The target was the crossover junction endodeoxyribonuclease RuvC from Acidovorax sp.

Target sequence: MRILGIDPGLQTTGFGVVDVDGHRLRYVASGTVRTTGRATGLALGDLPGRLKVLFDGVSEVAARYQPSTAAVEIIFVNVNPQSTLLLGQARGAALTALVNANLPVAEYTALQMKKAVVGHGRAAKSQVQEMVRRLLELPGLPGTDAADALGLAITHAHAGAAMARVGEVAQLTRRQHAMYKAGRSY

Starting minibinder sequence: EERLFEEEEAEEVAVEFVRRLRREGLEVPGVVIVDELVFRRGRGEEPVVSVYALVPPDSPPPSLSSSSSSSSSGAIILTYRRR

The two are predicted to dock like this:
């Protein structure tokens, strides 16, 4: 099974691609979609152009790596309303690209990702980067946005394994299937 | 000690590629920067950086040397790969 993780951001969207084979996680690829900075030609005020770049970039990653499912971060409105709206629009472009690529999308909070990767929900970004490196046997640290996206893919892999174990036990107690959920799926 | 996934080095690869494309008159609204591990006989897995330049569909063809493809949204994808 191949999972595409997405950490949405208007300037930079992180992605991570992980293969899951039983209990083994294997790194495939990671990186970023960039709409601003020295490598791009769009003005910061060109929101429509930047959203199109995000859509095109996520679509290209999905086309190249051919994942079977995607995992995306849930965002909360609690800080700057204007930056939250912009992040929501970037997330919408990313989600639309995934759905247009016919991928089922699961959603996880940052808390869920940090618990799955590091073991507690208050992990620092450097702890996430280090645990992602260790879990995927990488020879160096991924960047922050790529690490968060790889962490979402790992979280989804763990959730899938937990649901499989519930299925194996269900021969003994059938109603327990309905009690287990691993994030939200569409 | 190898320095895989170092963001500054990967960004410089993208900047260099895009500067070449701009000299050829291409607009580059955005890029995808990709890190991978590639198996090489006798050395194991080595880091590779690729850059996908997302170029408008009406752009003139580059004189050089990357692969190109079309995305499902109509953008032209120009690829540069660095060991």
């Amino acid at each position: 099974m191949r999972i595409l993780g997405i950490d949405p951001g208007l300037q930079t969207t992180g992605f991570g691609v992980v293969d899951v084979d039983g209990h083994r996680l294997r790194y495939v690829a990671s990186g970023t979609v960039r709409t601003t900075g020295r490598a791009t030609g769009l003005a910061l005020g060109d929101l429509p152009g930047r959203l199109k770049v995000l859509f095109d970039g996520v679509s290209e990653v999905a086309a190249r790596y051919q994942p079977s499912t995607a995992a995306v971060e849930i965002i909360f409105v609690n800080v700057n309303p204007q930056s939250t709206l912009l992040l929501g629009q970037a997330r919408g472009a990313a989600l639309t690209a995934l759905v247009n690529a016919n991928l089922p999308v699961a959603e996880y909070t940052a808390l869920q990702m940090k618990k799955a990767v590091v073991g507690h929900g208050r992990a620092a970004k450097s702890q996430v980067q280090e645990m992602v490196r260790r879990l995927l046997e990488l020879p160096g640290l991924p960047g922050t946005d790529a690490a968060d996206a790889l962490g979402l893919a790992i979280t989804h892999a763990h959730a899938g394994a937990a649901m499989a174990r519930v299925g194996e036990v269900a021969q003994l107690t059938r109603r327990q299937h309905a009690m287990y959920k691993a994030g939200r799926s569409y | 000690e190898e320095r895989l996934f170092e963001e500054e080095e990967a960004e410089e690869v993208a900047v260099e590629f895009v500067r070449r494309l701009r000299r050829e008159g291409l607009e580059v609204p955005g890029v995808v920067i990709v890190d991978e591990l590639v198996f090489r006989r006798g050395r194991g897995e080595e880091p590779v950086v690729s850059v996908y330049a997302l170029v408008p569909p009406d752009s003139p063809p580059p004189s050089l040397s990357s692969s190109s493809s079309s995305s499902s949204s109509g953008a032209i994808i120009l690829t540069y790969r660095r060991r």

All structures here were modelled, and every statement about binding is a prediction drawn from those models rather than a measurement.

## Variant 1: V32I, D35V, E45P

In the binder's first strand, Val32 lay against target Phe15, Val33 and Gly57, while Asp35 hydrogen-bonded through its backbone to target Tyr27 and Ser30. Loop residue Glu45 had no lasting contact. When V32I, D35V and E45P were introduced, the prediction was tighter binding, and this variant became the baseline.

Ile32 kept the valine's contacts and also reached target Glu60 and Val61, suggesting that its extra methyl group filled available space. Val35 preserved the backbone bonds, and Pro45 met target Pro139. The gain could not be assigned to any one replacement.

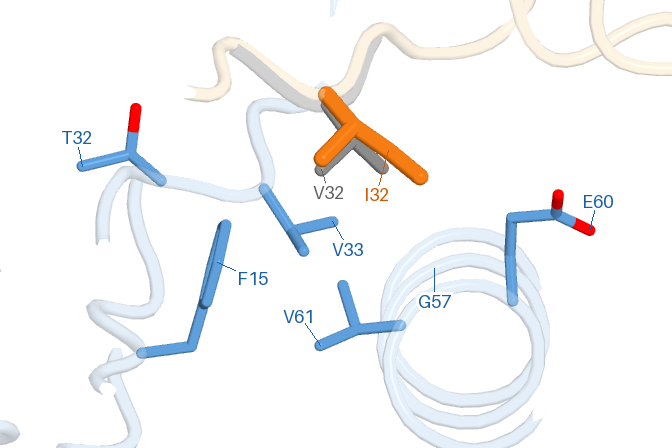
V32I beside target Phe15, Thr32, Val33, Gly57, Glu60 and Val61, with the old side chain gray, the new one orange and target residues blue. Here and below, any dashes link polar atoms that lie close in one sampled model; some don't hold up in repeat predictions, and the text doesn't count them.

## Variant 2: V34F

Binder Val34, in the same strand, rested on target Phe15. The bottom line on V34F was that predicted binding stayed about the same, so the baseline was kept.

Phe34 still touched target Phe15 and extended to Arg64. The site apparently had room for an aromatic ring but gained little from it.

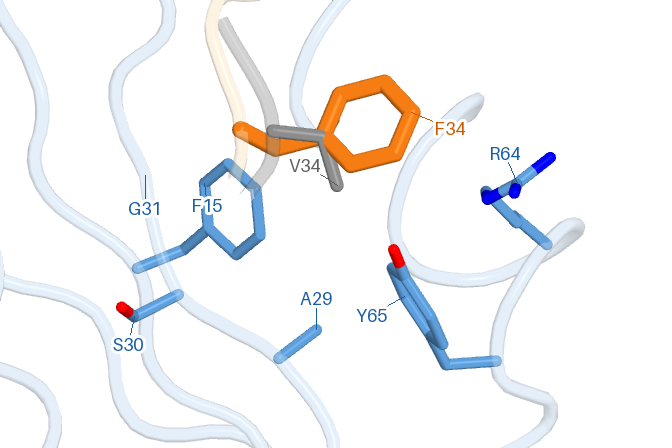
V34F with target Phe15, Ala29, Ser30, Gly31, Arg64 and Tyr65.

## Variant 3: E7Y, G30H, E36L

Glu7, in the binder's first helix, grazed target Gly143 and Thr144. In the first strand, Gly30 lightly touched target Arg34 and Val53, and Glu36 leaned against and hydrogen-bonded to target Tyr65. As far as predicted binding went, E7Y, G30H and E36L together were severely detrimental and were discarded.

The complex could not be modelled reliably, so the new contacts were unknown. Crowding at position 30 and loss of the Glu36 hydrogen bond, which a leucine side chain cannot make, were both possible causes.

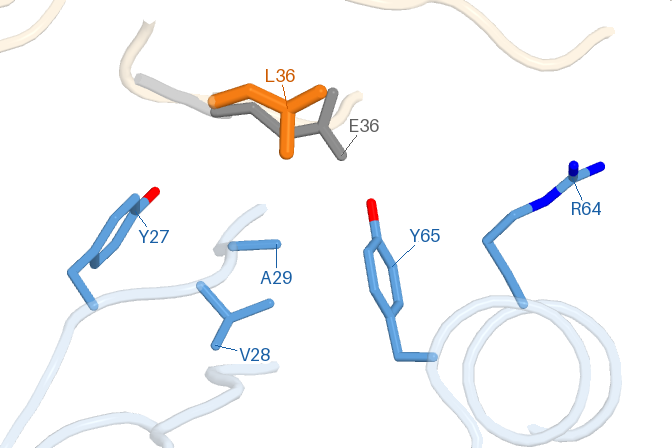
E36L with target Tyr27, Val28, Ala29, Arg64 and Tyr65.

## Variant 4: G30D

Binder Gly30, with its faint contacts to target Arg34 and Val53, was next replaced alone. Predicted affinity for G30D was heavily compromised, and glycine stayed.

Asp30 touched target Val53 and hydrogen-bonded to the backbone of Gly57. Nearby, however, binder Pro29 lost target Val53, and binder Ile33 lost its packing against target Arg34. A charged side chain in this confined spot probably disturbed the strand and was costly to strip of water.

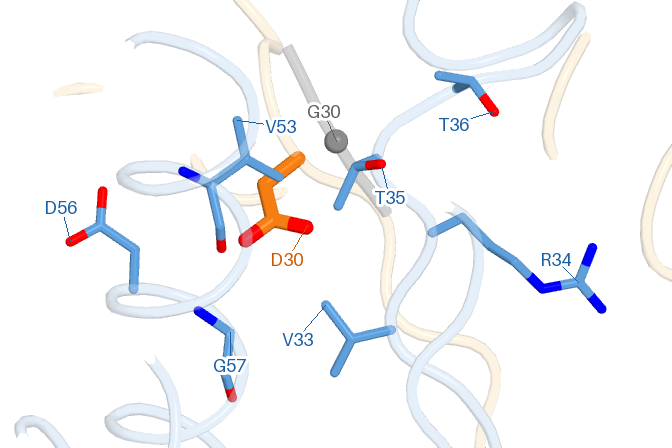
G30D with target Val33, Arg34, Thr35, Thr36, Val53, Asp56 and Gly57.

## Variant 5: L4N, E7S, A75K

Leu4, in the binder's N-terminal loop, nestled against target Leu138, Pro139, Gly140 and Pro142 and shared a backbone hydrogen bond with Leu141. Binder Glu7 grazed target Gly143 and Thr144, and Ala75, in the fourth strand, just reached target Glu60. Introducing L4N, E7S and A75K greatly decreased predicted affinity, leaving the baseline in place.

No dependable bound arrangement emerged. Exchanging a well-packed leucine for polar asparagine may have loosened the N-terminus, although the other replacements could also have contributed.

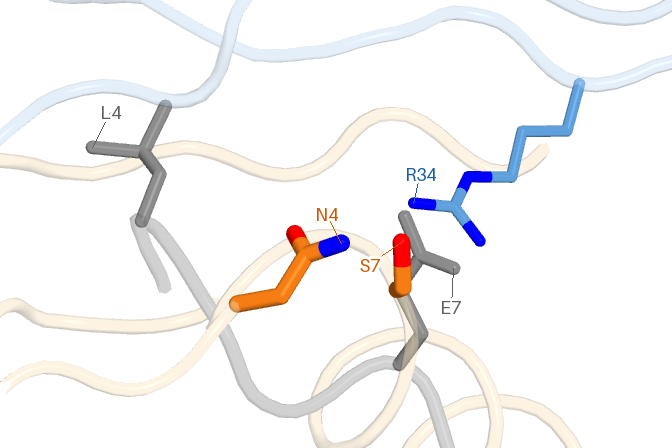
L4N and E7S, with the old binder superimposed on the new pose and target Arg34 drawn.

## Variant 6: I33E

Binder Ile33, in the first strand, paired its backbone with target Thr32 and lay against target Arg34. When I33E was introduced, predicted binding held steady, and isoleucine was retained.

Glu33 kept both interactions and added a salt bridge to target Arg34, while binder Ile32 lost target Val61. The new attraction may have been offset by that loss or by the cost of dehydrating the charges.

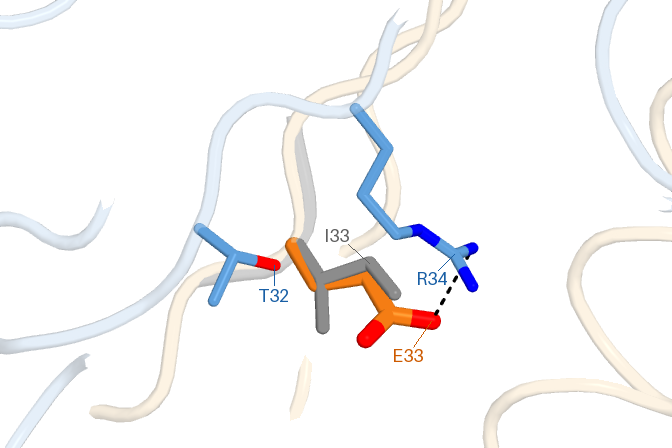
I33E with target Thr32 and Arg34.

## Variant 7: F39E

Phe39 sat in a binder loop with no persistent target contact. The net result of F39E was slightly improved predicted binding, and the replacement joined the baseline.

Glu39 likewise found no partner, although binder Tyr52 regained a contact with target Glu60 that had lapsed in variant 1. The contacts offered no direct explanation for the small gain.

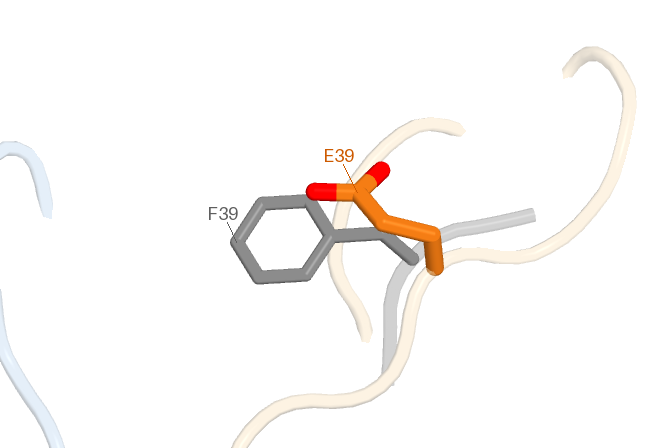
F39E, with no target residue near enough to be drawn.

## Variant 8: V31M

Val31, in the binder's first strand, held target Arg34 through both packing and a backbone hydrogen bond. For predicted binding, V31M was neutral, and it was not adopted.

Met31 kept both interactions. Backbone pairing can survive a change of side chain, which probably explained the tolerance.

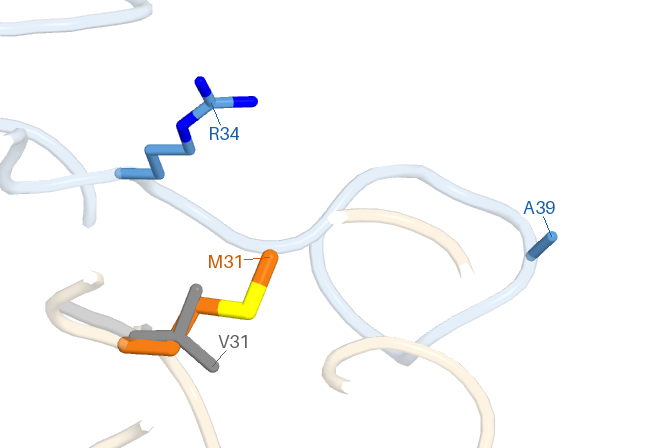
V31M with target Arg34 and Ala39.

## Variant 9: P29I, I33K, L37I

Along the binder's first strand, Pro29 touched target Leu42 and Val53, Ile33 engaged target Thr32 and Arg34, and Leu37 lay on target Tyr27 and Pro139. Predicted affinity for P29I, I33K and L37I together was compromised, so the baseline stood.

Ile29 kept only target Val53, whereas Ile37 preserved the leucine's contacts. Lys33 retained its backbone bond but put a positive charge beside target Arg34, which lost its salt bridge to binder Glu11. Repulsion was a plausible cause, though it was not tested alone.

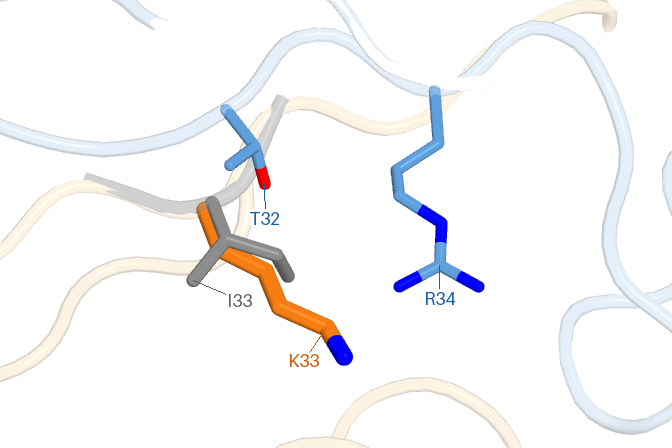
I33K with target Thr32 and Arg34.

## Variant 10: E2H, V15W, V18L

Near the binder's N-terminus, Glu2 paired its backbone with target Leu141. In the first helix, Val15 touched target Arg38 and Ala39, and Val18 also touched Ala39. Introducing E2H, V15W and V18L decreased computed affinity, and none was kept.

His2 maintained the backbone bond, but Trp15 lost target Arg38 and Leu18 shifted to target Thr40. Binder Glu11 also lost its hydrogen bond to the Arg38 backbone. The bulkier side chains may have changed how the helix sat on this target loop.

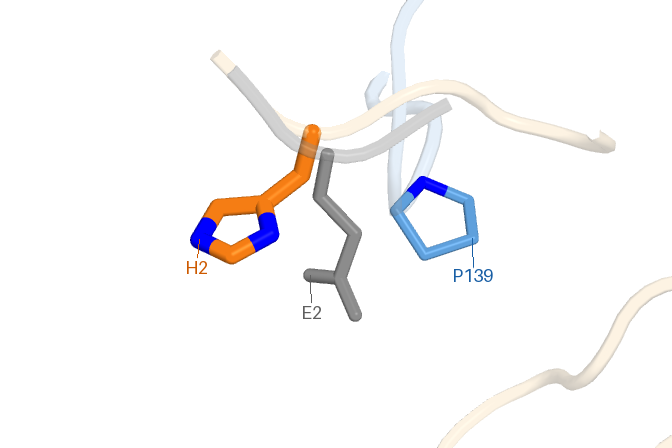
E2H with target Pro139.

## Variant 11: E2V, I33N, A75Y

In the baseline, binder Glu2 bonded to target Leu141, Ile33 engaged target Thr32 and Arg34, and Ala75 rested on target Glu60. With E2V, I33N and A75Y introduced, the prediction was looser binding, and the variant was set aside.

Val2 touched target Pro139 and moved its backbone bond to Gly140, while binder Leu4 lost its bond to target Leu141. Asn33 still paired with target Thr32 but no longer packed against Arg34. Tyr75 hydrogen-bonded to target Lys52 and Asp56, which apparently did not make up for the losses.

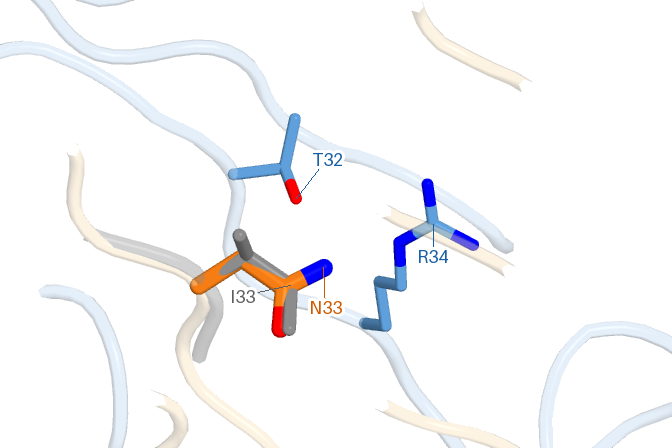
I33N with target Thr32 and Arg34.

## Variant 12: P29R, S50V, S68V

Binder Pro29 lay against target Leu42 and Val53, while Ser50 and Ser68, in the second and third strands, had no stable target contacts. The bottom line on P29R, S50V and S68V was improved predicted binding, and all three entered the baseline.

Arg29 only brushed target Thr35, Leu42 and Val53, and neither valine engaged the target. Elsewhere, binder Val31 gained target Thr40, and binder Glu11 moved its hydrogen bond from the backbone of target Arg38 to that of Ala39. These shifts did not clearly explain the gain. Valine favors strands and may have steadied the binder's fold, but no variant isolated that effect.

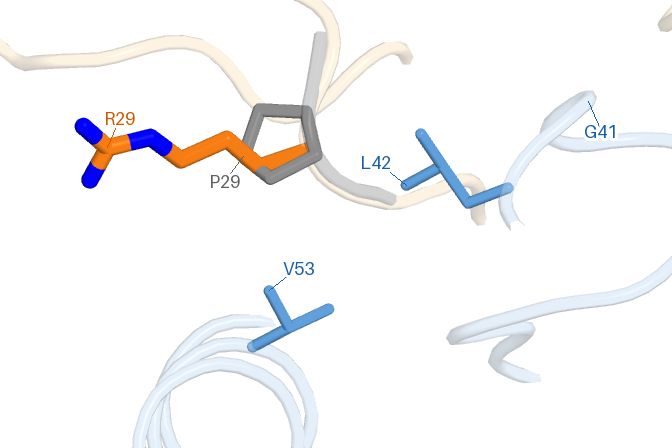
P29R with target Gly41, Leu42 and Val53.

## Variant 13: V35I, Y52V, L64I

Binder Val35 bonded through its backbone to target Tyr27 and Ser30. Tyr52, in the second strand, lay against target Glu60, and loop residue Leu64 had no regular partner. In terms of predicted binding, V35I, Y52V and L64I were slightly detrimental and were not carried forward.

Ile35 kept the backbone bonds, and Ile64 remained unengaged. Val52 scarcely reached target Glu60, which also lost a hydrogen bond from binder Ser71. Thinner contact there may have accounted for the small decline.

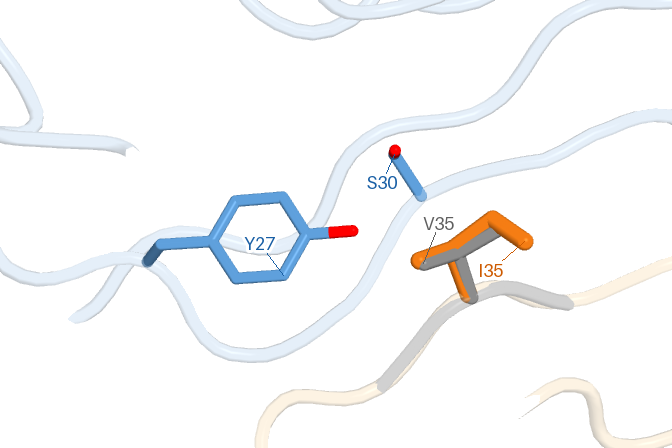
V35I with target Tyr27 and Ser30.

## Variant 14: I32V, V34A, S73G

Binder Ile32 touched target Phe15, Val33, Gly57, Glu60 and Val61. Binder Val34 also met Phe15, and loop residue Ser73 hydrogen-bonded to Glu60. Expected affinity for I32V, V34A and S73G together was compromised, and the baseline was retained.

Val32 no longer reached target Glu60 or Val61, the reverse of the change in variant 1. Ala34 still touched target Phe15, but Gly73 lost the hydrogen bond. Each replacement removed side-chain atoms, so a less complete fit was the likely reason.

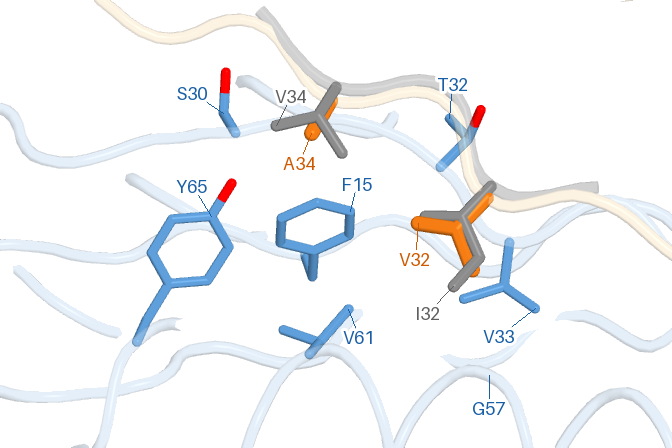
I32V and V34A with target Phe15, Ser30, Thr32, Val33, Gly57, Val61 and Tyr65.

## The resulting design

Variant 12 was the best design overall, with far better predicted binding than the start. It carried P29R, V32I, D35V, F39E, E45P, S50V and S68V.

Final sequence: EERLFEEEEAEEVAVEFVRRLRREGLEVRGVIIVVELVERRGRGPEPVVVVYALVPPDSPPPSLSSSVSSSSSGAIILTYRRR

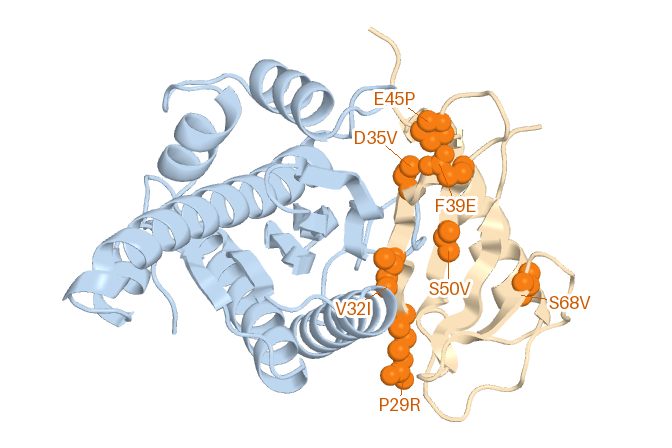
The whole final complex, with the target pale blue, the binder pale orange and side chains that differ from the start as orange spheres.

The predictions favored a binder whose first strand paired through positions 31, 33 and 35 with the backbone of target Arg34, Thr32 and Ser30. Position 31 accepted valine or methionine, and position 33 isoleucine or glutamate. Hydrophobic side chains covered the patch around target Phe15, with isoleucine apparently preferred at 32 and valine sufficient at 34. Binder Leu4 and Leu37 supplied nonpolar packing around target Tyr27 and Pro139.

Around this core, the favored design placed acidic Glu11 and Glu12 against target Arg34 and Arg38, and Glu36 against target Arg64 and Tyr65. Binder Tyr52, Ser71 and Ser73 offered packing and hydrogen bonds to target Glu60.

The clearest thing to avoid was aspartate in place of binder Gly30. With less certainty, because the replacements came in groups, the predictions also disfavored lysine or asparagine at 33, asparagine at 4, leucine at 36, bulkier residues at 15 and 18, and smaller ones at 32, 34, 52 and 73.